Target: putative pre-16S rRNA nuclease from Chloroflexota.

Target sequence: MSGRILAVDPGEKRIGLAISDETACIANPLGVVTHTARDADAQTVAQIAAENQAARIIVGQALDASGEVGPAARKAQRFADALRLHTDLPVELWDESGSTKAAQSARREMGVSRKKRSGHLDDLAAAIILQTYLDAKHD

Starting nanobody (VHH) sequence: QLQLVESGGGLVQAGGSLRLSCTASGSLFLMGWFRQGPGKEREFVAVIIKSGTFTYYVDSVKGRFTISRDNAKNTLYLQMNSLKSEDTAVYYCAANEGPNVSDFEYWGKGTRVTVSS

All structures and effects on binding here are a prediction model's presumably reasonable guesses, and none is measured.

The first step is S102->N. Binder S102 only grazes target L121 and D122. Prediction log: S102->N vs the starting design -> better. N102 rests against L121 and hydrogen-bonds to D122, probably because the longer amide reaches a carboxylate that serine cannot. This variant becomes the working design.

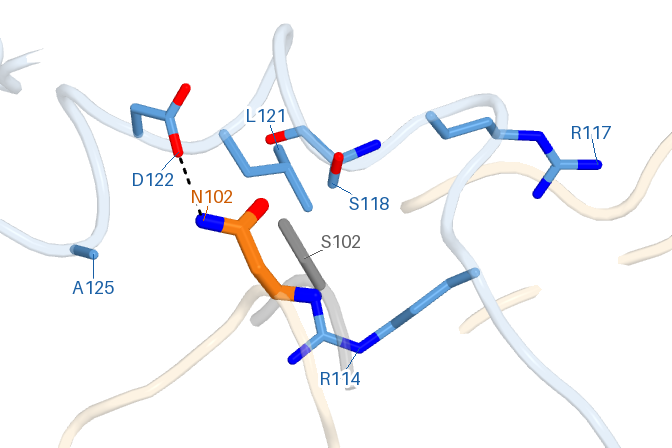
Close-up of S102->N, with the old side chain in gray, the new one in orange, and target residues including L121 and D122 in blue. The close-ups each come from a single predicted structure, whose polar contacts are dashed; only those that persist from model to model count as bonds in the text.

N102->H replaces that amide, which touches target L121 and bonds to D122, with a ring. Entry note: this variant is predicted to bind less tightly than the working design. H102 touches both residues without the hydrogen bond, the likely cost. Binder F29, P99 and V101 also lose contact with target T132, I129 and L121, respectively.

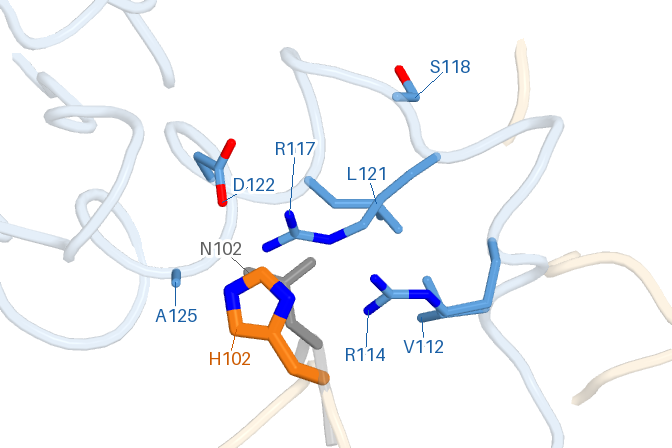
N102->H beside target L121 and D122.

F104->I changes a binder residue with no lasting target contact. If we introduce it, we expect tighter binding. I104 makes no lasting contact either, although the binder shifts on the target, so the contacts do not explain the gain. The mutation joins N102 in the working design.

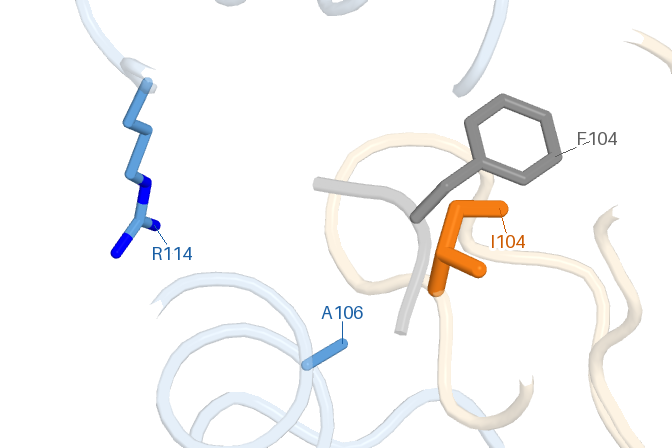
F104->I with target A106 and R114.

P99->Y replaces a proline lying against target E96, I128 and I129. Annotation: predicted to reduce affinity. Y99 keeps those partners, adds target A125 and hydrogen-bonds to E96, but the pose moves. The large ring may fit only by displacing the binder, outweighing the added contacts.

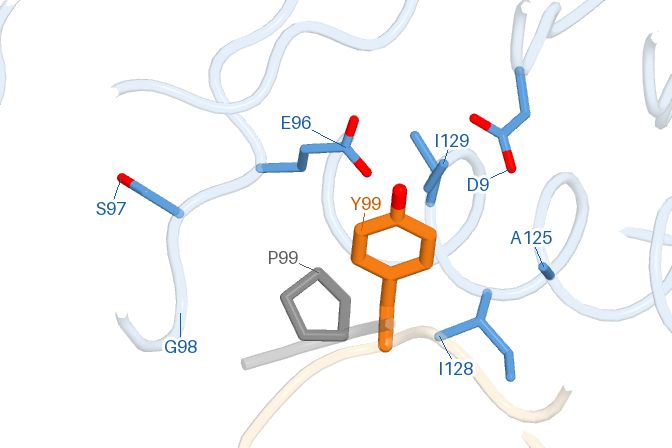
P99->Y among target E96, A125, I128 and I129.

V101->W enlarges a side chain nestled among target L121, L124, A125 and I128. The sequence containing it binds far more loosely in the model. W101 retains only L124 and I128, and the binder repositions. Binder N102 gains a hydrogen bond to target D9, and binder D103 a salt bridge to target R114. However, binder F29 leaves target I128 and T132, and binder T53 stops packing against target D135. The indole probably pries the hydrophobic surfaces apart.

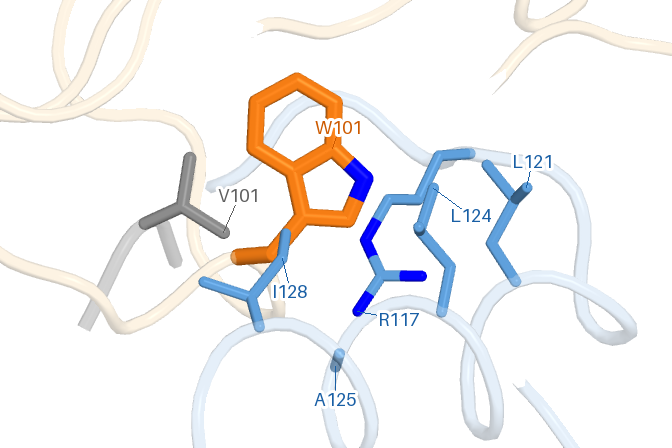
V101->W among target L121, L124, A125 and I128.

N102->D puts an acid in place of the amide that touches target L121 and bonds to D122. Prediction log: N102->D vs the working design -> worse. D102 contacts target K116 and L121 in a shifted pose, and binder V101 loses target A125. Aspartate cannot donate the hydrogen bond, and its negative charge sits close to D122, likely causing repulsion.

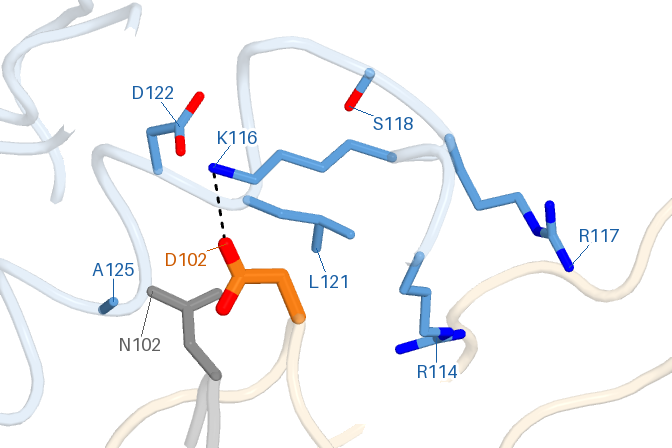
N102->D near target K116, L121 and D122.

P99->N makes the contact with target E96, I128 and I129 polar. Entry note: the variant is expected to bind less tightly than the working design. N99 only brushes those residues, and binder F54 loses target A27. An amide seems a poor partner for the nonpolar isoleucines.

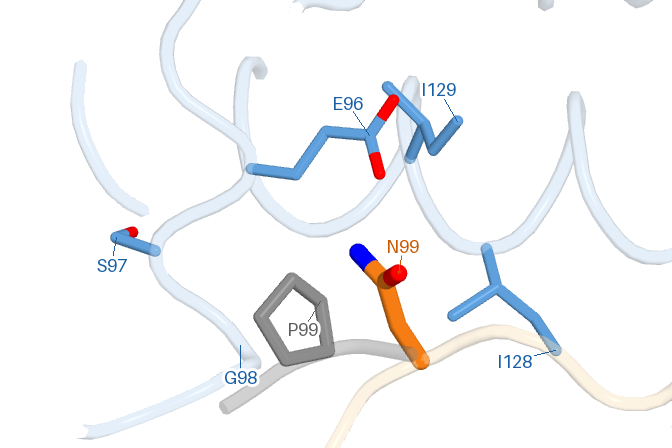
P99->N with target E96, I128 and I129.

N102->T shortens the side chain that meets target L121 and D122. With this mutation, the model predicts looser binding. T102 instead lies against target R117 and forms a backbone hydrogen bond with it. As the pose moves, binder D103 reaches target R107 and binder F54 leaves target A27. Like serine, threonine is probably too short to bond with D122.

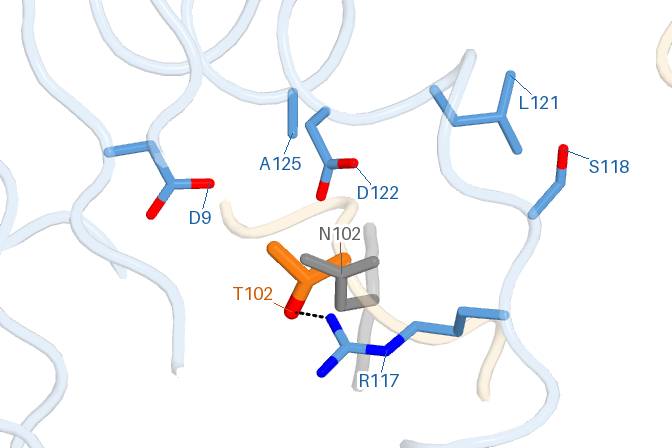
N102->T near target R117, L121 and D122.

T53->Y replaces a threonine that touches and hydrogen-bonds to target D135. Annotation: computed as affinity-reducing. Y53 finds no stable partner on the target. Tyrosine also carries a hydroxyl, but presumably holds it too far from the backbone to meet D135.

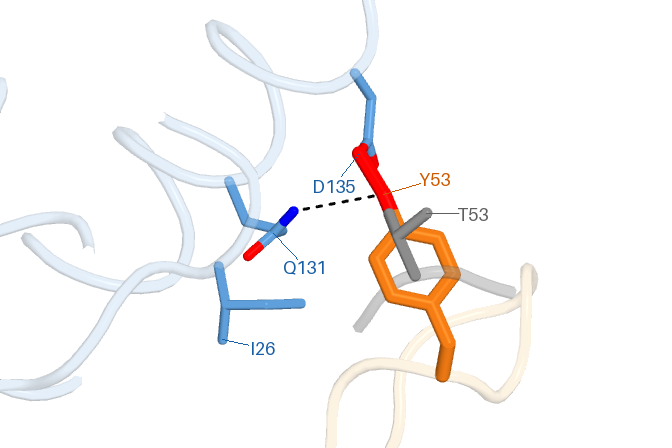
T53->Y with target I26, Q131 and D135.

N102->Y puts an aromatic ring where the amide contacts target L121 and D122. The resulting sequence is predicted to bind far more loosely. The model cannot place this binder with confidence, so no new contacts can be assigned. Crowding at a site suited to a small amide is one possible cause.

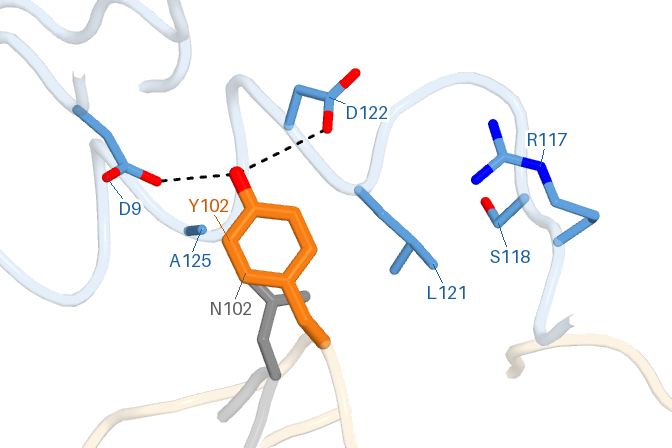
N102->Y with target R117, L121 and D122.

L30->M changes a leucine resting on target I128. Prediction log: L30->M vs the working design -> worse. M30 only skims I128, and the pose changes. The flexible, unbranched chain may fill this spot less snugly than leucine.

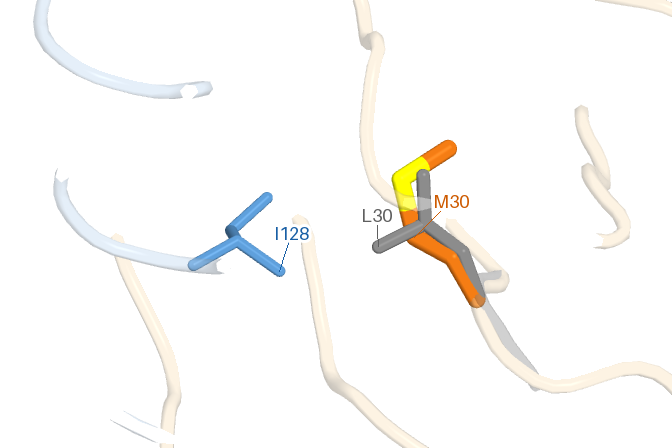
L30->M beside target I128, with the old binder laid onto the new pose.

V101->I adds a carbon to the valine among target L121, L124, A125 and I128. Entry note: this variant is predicted to bind about as tightly as the working design. I101 keeps all but L121, suggesting room for a slightly larger aliphatic group, though not for tryptophan. The working design keeps V101.

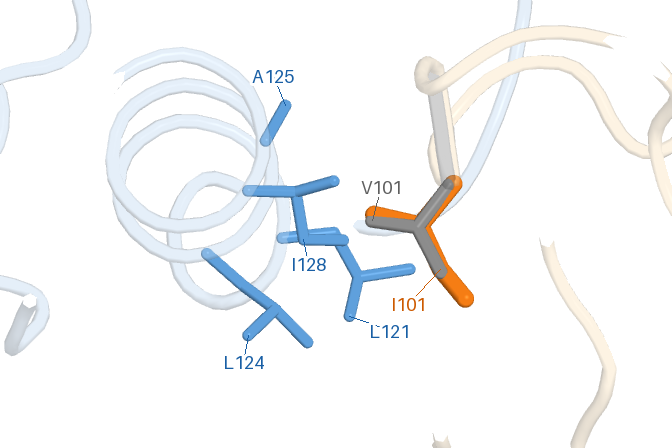
V101->I among target L121, L124, A125 and I128, with the old binder laid onto the new pose.

L30->F swaps the leucine on target I128 for an aromatic residue. If we introduce it, we expect looser binding. F30 has no persistent target contact. Together with the methionine step, this suggests that leucine's shape matters beyond its hydrophobicity.

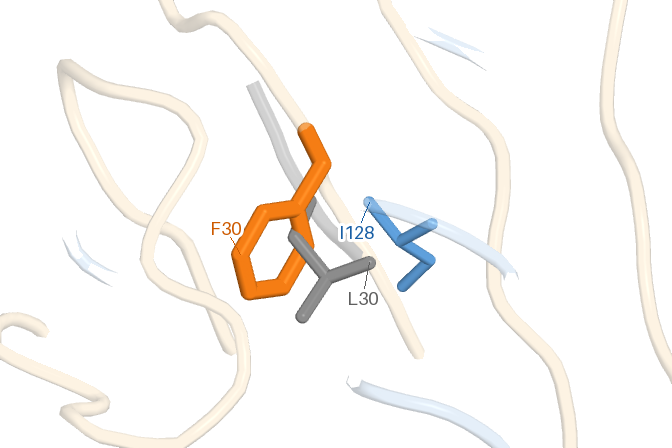
L30->F beside target I128.

F54->D replaces a ring spanning target A27, L124, A127, I128 and Q131. Annotation: predicted to reduce affinity sharply. No reliable pose emerges, so the new contacts are unknown. A short, charged side chain would leave this largely nonpolar patch uncovered and be costly to bury there.

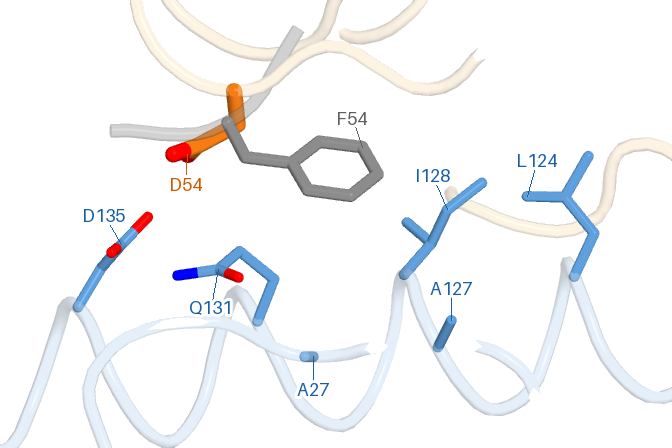
F54->D with target A27, L124, A127, I128 and Q131.

N100->H changes a binder residue that just brushes target A125. The sequence containing it binds more tightly in the model. H100 hydrogen-bonds to target D9. In the adjusted pose, binder D103 forms a salt bridge with target R107 and binder E105 meets target A103, while binder V47 and V101 lose target L124 and L121, respectively. The new polar contacts plausibly outweigh the lost packing. H100 enters the working design.

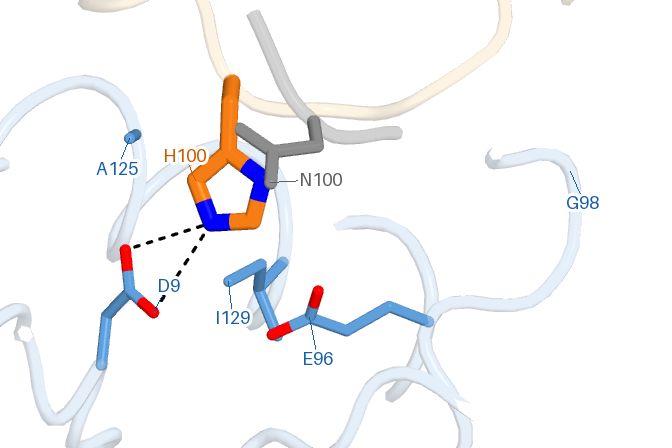
N100->H near target D9, E96 and A125.

P99->V replaces the proline against target E96, I128 and I129 with a branched side chain. Prediction log: P99->V vs the working design -> equivalent. V99 touches the same residues. Alongside tyrosine and asparagine, this suggests that compact, nonpolar character matters more than the proline ring itself. P99 stays.

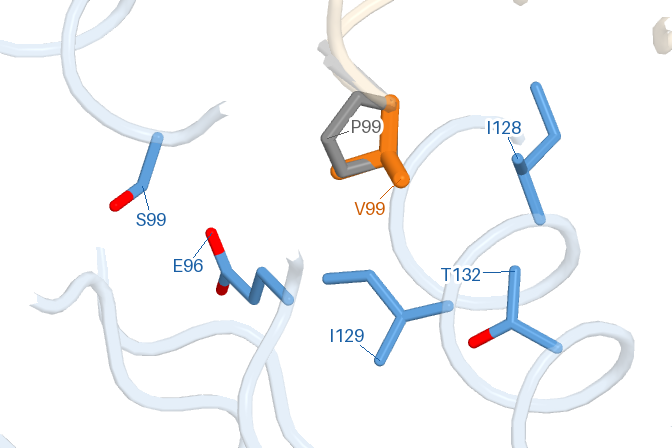
P99->V with target E96, I128 and I129.

F54->L trims the side chain covering target A27, L124, A127, I128 and Q131. Entry note: the variant is computed to bind less tightly than the working design. L54 holds A127, I128 and Q131 but misses A27 and L124. Leucine likely preserves part of the hydrophobic cover, which would explain a milder penalty than for aspartate. F54 stays.

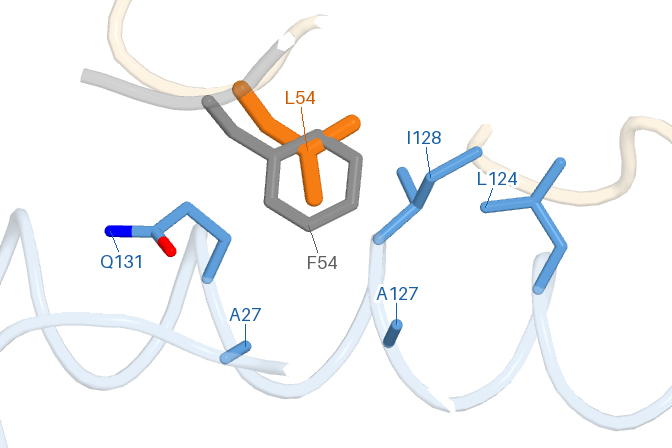
F54->L among target A27, L124, A127, I128 and Q131.

The best design overall carries S102->N/F104->I/N100->H. It is predicted to bind far better than the start, with a confidently modelled interface.

Final sequence: QLQLVESGGGLVQAGGSLRLSCTASGSLFLMGWFRQGPGKEREFVAVIIKSGTFTYYVDSVKGRFTISRDNAKNTLYLQMNSLKSEDTAVYYCAANEGPHVNDIEYWGKGTRVTVSS

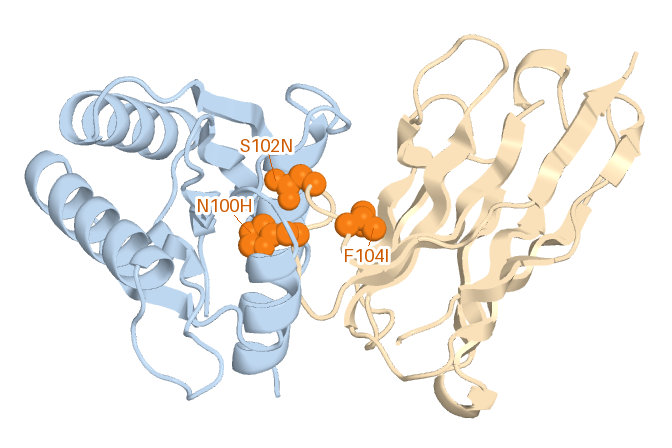
The whole final complex, with the target in pale blue, the binder in pale orange and the side chains that differ from the start as orange spheres.

The predictions favor a binder that covers the target helix around L121, L124 and I128 with closely fitting nonpolar side chains. On the binder, that means a broad aromatic at 54, leucine at 30, compact proline or valine at 99, and valine or isoleucine at 101. Binder F29, F34, F44, I49 and Y56 complete this surface, though no step varies them.

Around that core, the predictions favor hydrogen-bond donors sized to reach the target's aspartates: binder T53 for target D135, binder H100 for target D9, and binder N102 for target D122. Binder D103 adds a salt bridge to target R107. Isoleucine is preferred to phenylalanine at binder position 104, for no reason evident in the contacts.

The changes to avoid in the binder are bulky rings at 30, 53, 99, 101 and 102, methionine at 30, a polar amide at 99, a smaller or charged side chain at 54, and a short or acidic one at 102. Added contacts do not ensure better predicted binding when they disturb the fit against the helix.